Q: The target is the YARHG domain-containing protein from Butyrivibrio, with this sequence: MTEADLMWLSAQELTYARNEIYARHGFIFKSDELNEYFGSKSWYYPNPEFDGTLYGIEKSNALFIKDYQEKYNLQYKPN

The starting nanobody is: QVQLQESGGGLVQPGGSLRLSCAASGRTDSDYPMGWFRQAPGKGREFVASIGASEGLTDYTDSVKGRFTISRDNAKNTMYLQMNNLKPEDTATYYCARKGPFDLSPRREALAHWGQGTQVTVSS

Modelled complex:
């Protein structure tokens, strides 16, 4: 993953892209906005046993997006 | 739906300058990244410049660095491309582009909104 991959995303879209990594493991969000968005996806299956810990490339990609957002002041807080 | 319209193209001598404009209409989210692409006859469409959601987040293809400057005026919902020291190889149809809302694809080739293009011809 490179900065060129993220350049075309808004702050909101970056937050959604980062949280999709968690959603694909069934992460259960506290945010109503994220629950509405990911809860509508046919691939989303809530998993209360998933504690949010990522490994390998998924961890690296989530941190890369987070670091990119901090570097360019692109934070977005979902409701 | 966002609609994009380019203007400012024309015929110019080598070494000359042009400023392209891309006016956005419809739903206008001032923080959405935008960019310029160009296509010469017989060639594929190539990236020229982009401007991101964050202040000063710009990128340029190597052949235009130092000669082209991308900017935007969010009050007018307009993106600009200042093209200086133009060369014959800059001759192309220039397109502006933008991703649609909630398209999480990281690739610039997945751009959903394109203008119709403006012709730039650099010739003696």
């Amino acid at each position: 993953m490179t900065e060129a991959d993220l350049m075309w995303l808004s702050a909101q879209e970056l937050t959604y892209a980062r949280n999709e990594i968690y959603a694909r493991h069934g992460f259960i969000f506290k945010s109503d906005e994220l629950n509405e968005y990911f809860g509508s996806k046919s691939w989303y299956y809530p998993n209360p046993e998933f504690d949010g810990t990522l490994y390998g490339i998924e961890k690296s990609n989530a941190l890369f997006i987070k670091d990119y957002q901090e570097k360019y002041n692109l934070q977005y807080k979902p409701n | 739906q966002v609609q994009l319209q380019e203007s400012g193209g024309g015929l110019v001598q080598p070494g000359g300058s042009l400023r392209l404009s891309c006016a956005a209409s419809g739903r206008t989210d001032s923080d959405y990244p935008m960019g310029w692409f160009r296509q010469a006859p017989g060639k594929g469409r190539e990236f020229v410049a982009s401007i991101g959601a964050s202040e000063g987040l710009t990128d340029y293809t190597d052949s235009v660095k130092g000669r082209f400057t991308i900017s935007r005026d969010n009050a007018k919902n307009t993106m600009y491309l200042q093209m200086n020291n133009l060369k014959p190889e800059d001759t192309a149809t220039y397109y502006c582009a933008r991703k649609g809302p909630f398209d999480l694809s990281p690739r610039r080739e997945a751009l959903a909104h394109w203008g119709q293009g403006t012709q730039v011809t650099v010739s003696s």

A: All the structures and binding effects discussed here are computed, not measured.

Q: Numbering each chain sequentially, the first candidate is P101V+L104W, in the binder's CDR3. What happens?

A: The starting design has no reliable pose, so the old contacts are unknown. Predicted affinity decreases. The candidate cannot be placed reliably either, which leaves the loss unexplained.

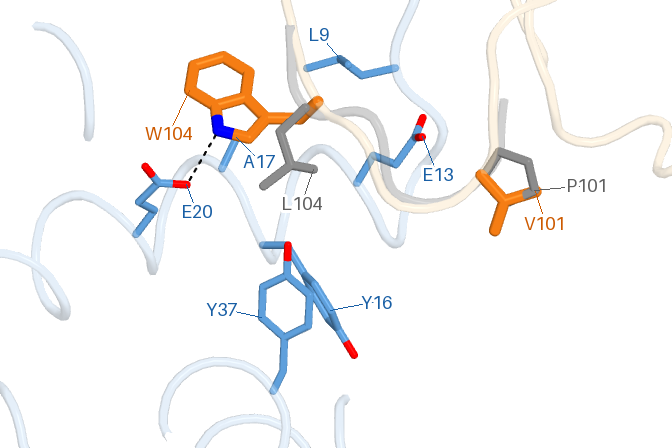
P101V+L104W is shown with old side chains in gray, new ones in orange, and target residues including E13, Y16 and Y37 in blue. The close-ups each come from a single predicted structure, whose polar contacts are dashed; the text follows the consensus of the predictions, so the two can differ.

Q: What about F102Y+L104F, in the same loop?

A: Again the old contacts are unknown. The pair is predicted to be harmful, with no trustworthy pose to suggest why.

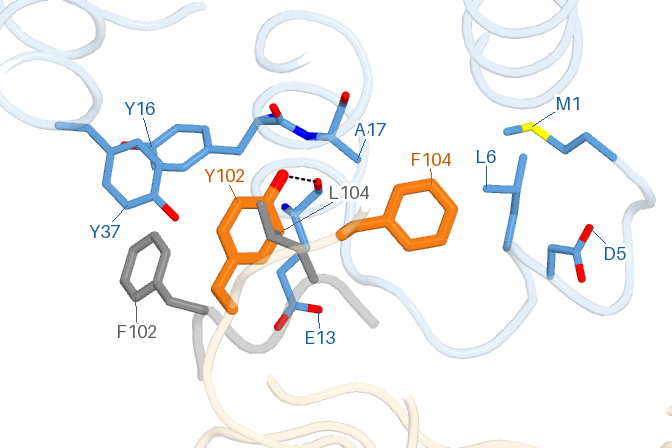
F102Y+L104F appears with target residues including D5, E13, Y16 and Y37.

Q: And reversing a CDR3 charge with R108E?

A: R108 has no assignable partners. Predicted affinity is about the same and the pose stays uncertain, so the starting design remains the parent, the best so far.

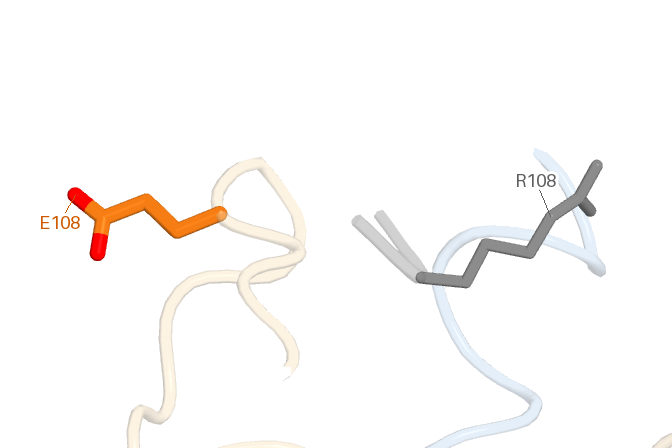
R108E is shown with the old binder laid onto the new pose and no target residue close enough to draw.

Q: What does L57I do in CDR2?

A: What L57 touches is unclear. Predicted affinity increases, and this candidate becomes the parent. A credible pose emerges, with I57 against the target's M7, Y68 and Y72. Isoleucine branches closer to the backbone, which may fit this hydrophobic patch better.

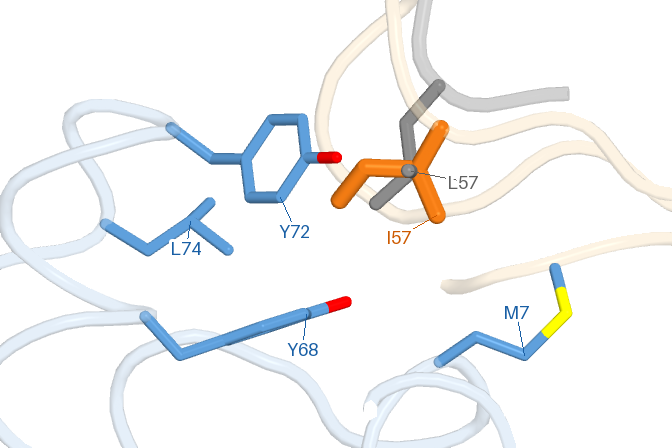
L57I is shown beside the target's M7, Y68, Y72 and L74.

Q: How does K99I in CDR3 fare?

A: K99 forms a salt bridge with the target's E13 and a hydrogen bond to its W8 backbone. Predicted affinity decreases sharply, and the pose becomes uncertain. Isoleucine's side chain can make neither bond, which probably explains the loss.

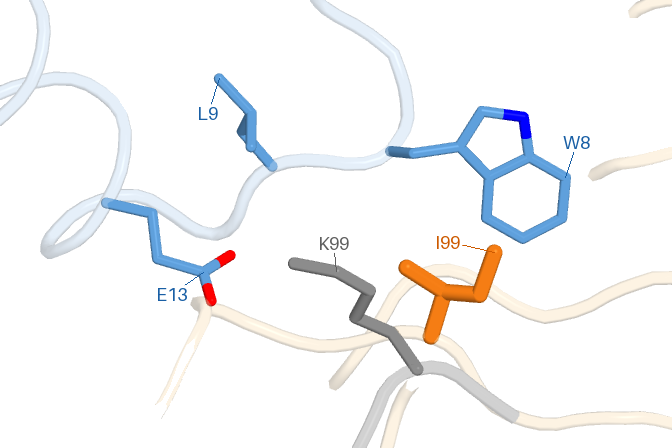
K99I is laid onto the parent's pose, near the target's W8, L9 and E13.

Q: What about G52I+G56A in CDR2?

A: G52 grazes the target's M7, and G56 its Y72. The pair is predicted to be very harmful, leaving no dependable pose. Added bulk may crowd the interface, or the loop may need glycine's flexibility; neither swap can be singled out.

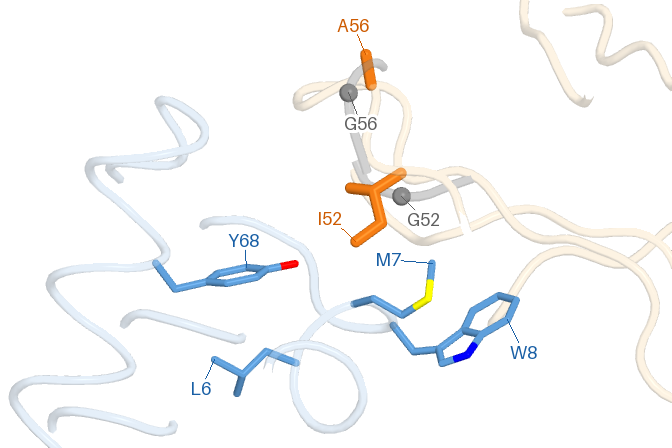
G52I+G56A is laid onto the parent's pose, with the target's L6, M7, W8 and Y68.

Q: And S54N, also in CDR2?

A: S54 rests against the target's Y72. The swap is predicted to be harmless but no real help, so the parent stays. N54 keeps that contact, hydrogen-bonds to the Y72 backbone and reaches the target's L74. Elsewhere, binder Y32 and K99 gain packing while I57 loses the target's Y68, so the changes may cancel.

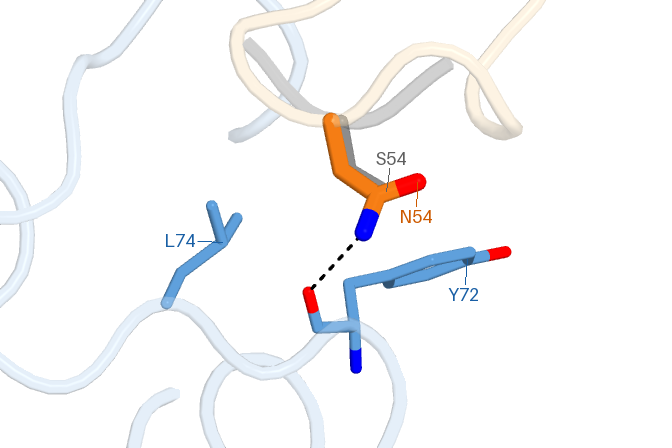
S54N is shown with the target's Y72 and L74.

Q: What comes of I57M+K99R, spanning CDR2 and CDR3?

A: I57 lies against the target's M7, Y68 and Y72, while K99 bonds to its W8 backbone and E13. Predicted affinity decreases greatly, and no reliable pose remains. Hydrophobicity and charge are preserved, so shape probably matters at one or both positions.

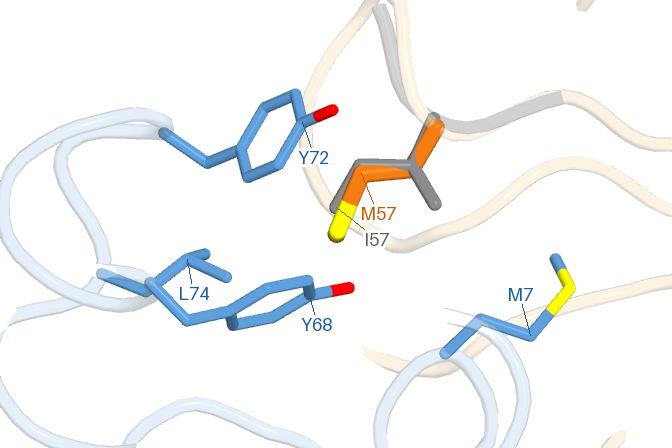
I57M is laid onto the parent's pose, beside the target's M7, Y68, Y72 and L74.

Q: How about I51L in CDR2?

A: I51 only brushes the target's M7. Predicted affinity holds steady, and the swap is not kept. L51 is just as peripheral, which may explain the tolerance, although binder S54 gains a hydrogen bond to the target's Y72 backbone.

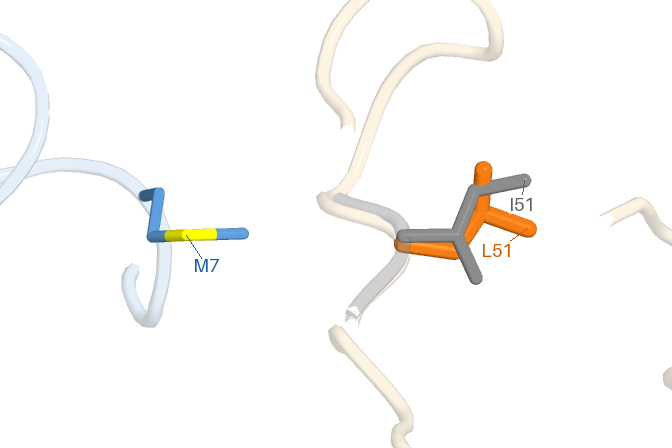
I51L is shown near the target's M7.

Q: What happens with D59Y+D103Y?

A: D59 in CDR2 contacts the target's M7, and the backbone of D103 in CDR3 hydrogen-bonds to its E13. There is a large decrease in predicted affinity. The candidate has no convincing pose; perhaps one or both rings are too bulky.

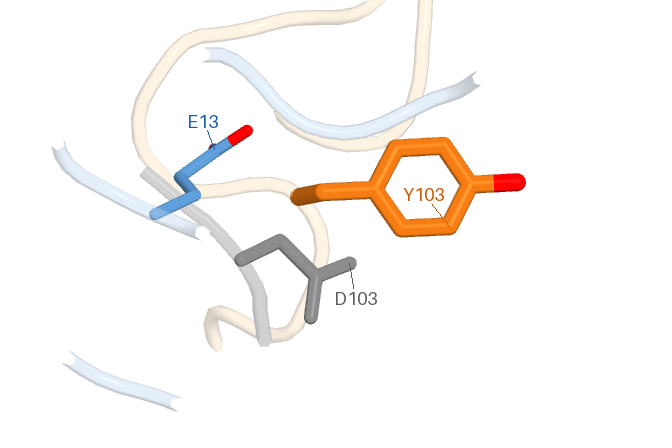
D103Y is laid onto the parent's pose, near the target's E13.

Q: And Y32Q, in CDR1?

A: Y32 sits against the target's S10. The swap is predicted to be helpful and joins the parent. Q32 only skims the target's S10 and E13, but binder K99 now also leans on the target's W8. Removing the ring may let neighbouring residues settle closer.

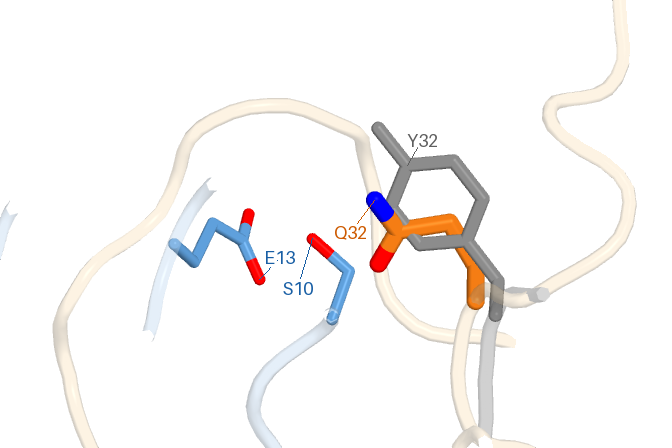
Y32Q is shown with the target's S10 and E13.

Q: What does G35H+F102L do?

A: G35 in CDR1 hardly reaches the target's W8. F102 in CDR3 meets the target's Q12, Y16 and Y37, and its backbone bonds to E13. Predicted affinity increases, so both swaps carry forward. H35 packs against W8, while L102 keeps all those partners but Y37. Binder S50 loses its W8 contact and D103 its E13 bond. Filling space beside W8 may outweigh these losses, though the swaps are not separated.

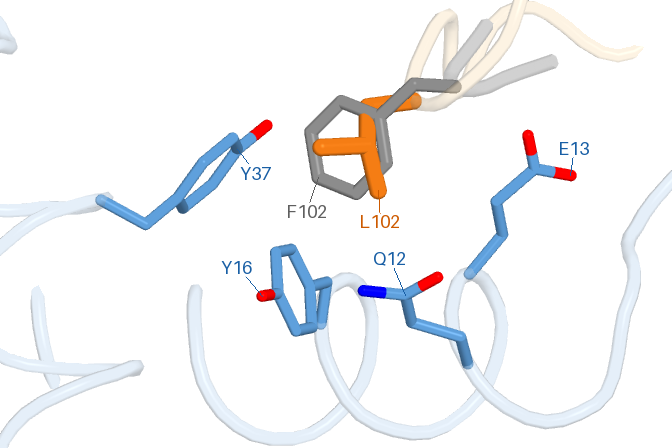
F102L is shown with the target's Q12, E13, Y16 and Y37.

Q: What about I57N in CDR2?

A: I57 contacts the target's M7, Y68 and Y72. This swap is predicted to be very harmful. The pose becomes unreliable, plausibly because a polar amide suits that hydrophobic patch poorly.

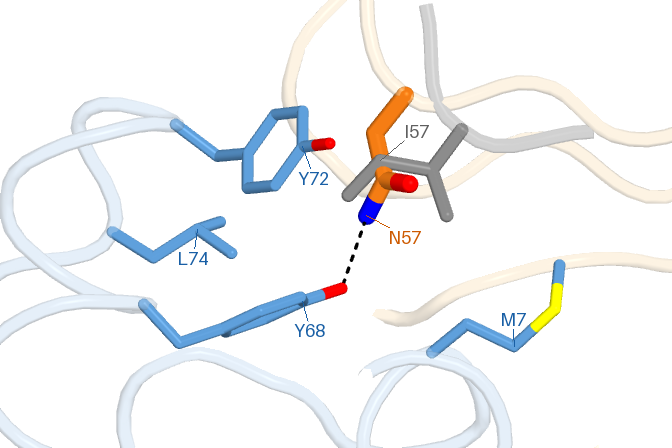
I57N is shown with the target's M7, Y68, Y72 and L74.

Q: And T58N, next door?

A: T58 makes only glancing contact with the target's M7. Predicted affinity decreases. N58 touches M7 just as lightly, so the contacts do not explain the result.

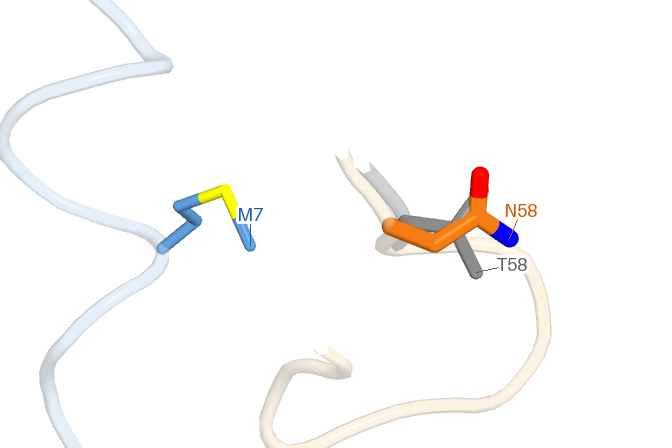
T58N is shown near the target's M7.

Q: How does L102S+L111I in CDR3 fare?

A: L102 rests on the target's Q12 and Y16, with a backbone bond to E13, and L111 lies against the target's W8. The pair is predicted to be harmful. I111 still meets W8, whereas S102 loses those contacts and merely grazes the target's Y37. That points to the small, polar serine without isolating it.

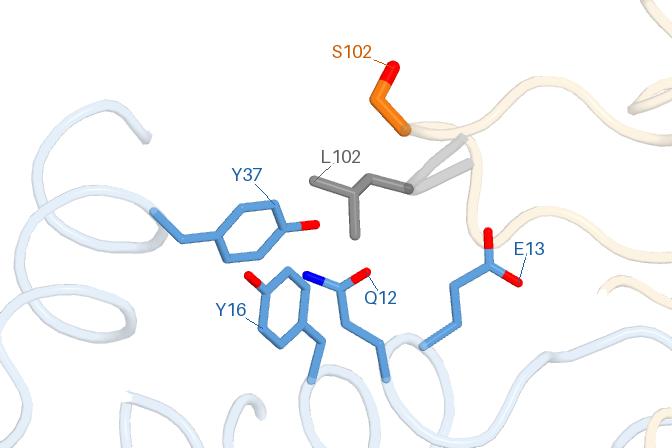
L102S is shown with the target's Q12, E13, Y16 and Y37.

Q: What comes of P106L+R107G, also in CDR3?

A: P106 contacts the target's D5 and W8, and R107 just brushes W8. Predicted affinity increases, making this the parent. L106 keeps proline's partners and adds the target's L9, G107 stays marginal, and binder D103 regains its backbone bond to the target's E13. Leucine's reach may help, as may a more flexible loop.

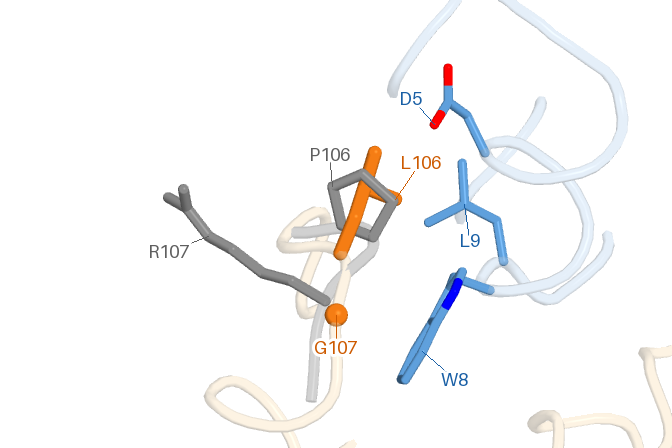
P106L+R107G is shown with the target's D5, W8 and L9.

Q: What about I57L+L102F, which restores two starting residues?

A: Here I57 touches the target's M7 and Y72, while L102 meets its Q12 and Y16 and bonds to E13. Predicted affinity decreases steeply. L57 trades M7 for the target's Y68, and binder P33 also loses M7. F102 spreads across the target's Q12, E13, Y16 and Y37 but lacks the backbone bond. Losing that bond and the hold on M7 may outweigh the added packing, including binder K99's against the target's W8.

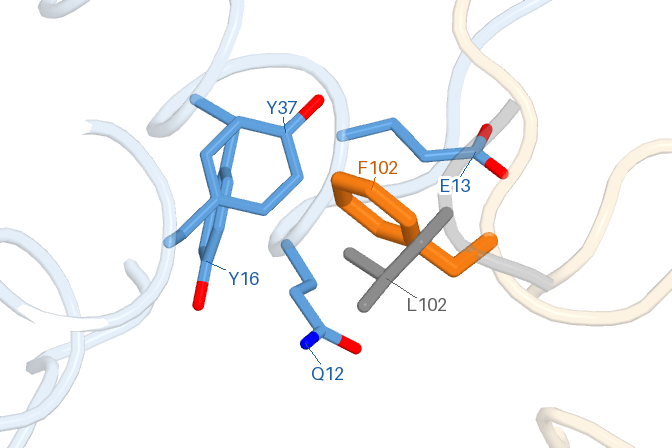
L102F is shown with the target's Q12, E13, Y16 and Y37.

Q: And L102I+G107A, in CDR3?

A: L102 has the same target partners, Q12, Y16 and E13, and G107 skims the target's W8. These swaps are predicted to be harmful. I102 adds the target's Y37 but loses the backbone bond to E13. A107 stays marginal, and binder L104 gains the target's A17. Branching near the backbone at 102 may disturb the bond, though alanine could contribute.

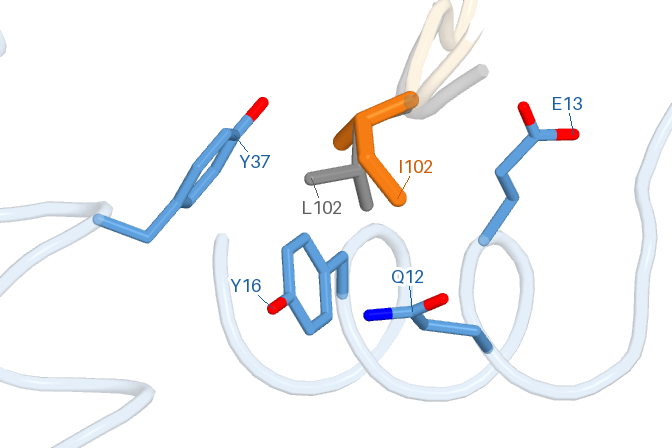
L102I is shown with the target's Q12, E13, Y16 and Y37.

Q: What does L106N do in that loop?

A: L106 lies across the target's D5, W8 and L9. Predicted affinity decreases sharply. N106 touches D5 and hydrogen-bonds to its backbone but leaves W8 and L9. Binder A53 also loses the target's S10, and L102 its bond to the target's E13. The new polar bond apparently cannot replace the hydrophobic packing.

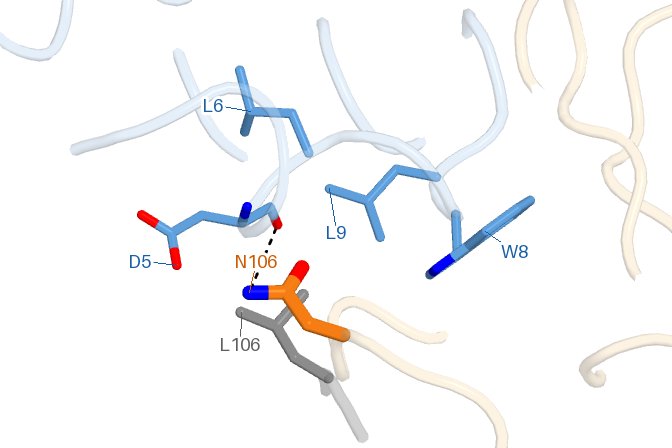
L106N is shown with the target's D5, L6, W8 and L9.

Q: Which design is best overall?

A: The parent carrying Y32Q+G35H+L57I+F102L+P106L+R107G. Its predicted affinity is far above the starting design's, and its interface is modelled with confidence. Its sequence is: QVQLQESGGGLVQPGGSLRLSCAASGRTDSDQPMHWFRQAPGKGREFVASIGASEGITDYTDSVKGRFTISRDNAKNTMYLQMNNLKPEDTATYYCARKGPLDLSLGREALAHWGQGTQVTVSS

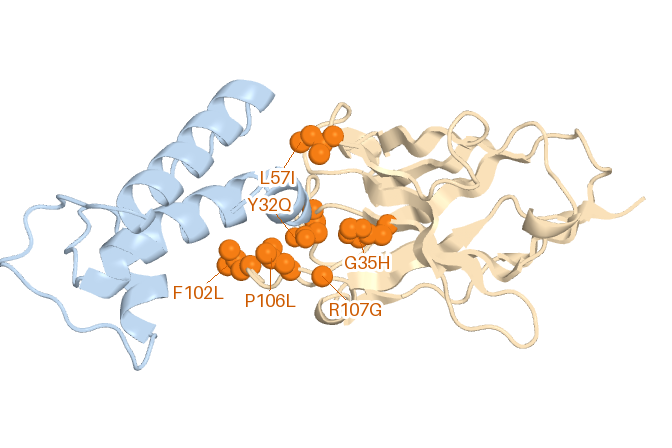
The final complex is shown with the target in pale blue, the binder in pale orange and side chains that differ from the start as orange spheres.

Q: What does this target want from a binder?

A: The predictions favor close packing around the target's M7, W8 and L9. Binder I57 covers M7 and the target's Y72, P33 spans M7 through S10, and H35, L106 and L111 gather around W8. Isoleucine is preferred at 57 and leucine at 106.

The target's E13 is the polar anchor. It takes a salt bridge from binder K99, which also bonds to the target's W8 backbone, and hydrogen bonds from binder Q32 and the backbones of L102 and D103. Beside it, binder L102 and L104 cover the target's Y16. Leucine looks best at 102, although every swap there comes paired with another.

The predictions argue against asparagine at 57, 58 or 106, against replacing K99, and against enlarging G52 and G56 together or making both D59 and D103 tyrosine. They favor well-fitted hydrophobic side chains that leave the bonds to the target's E13 intact, rather than an extra hydrogen bond gained at the cost of packing.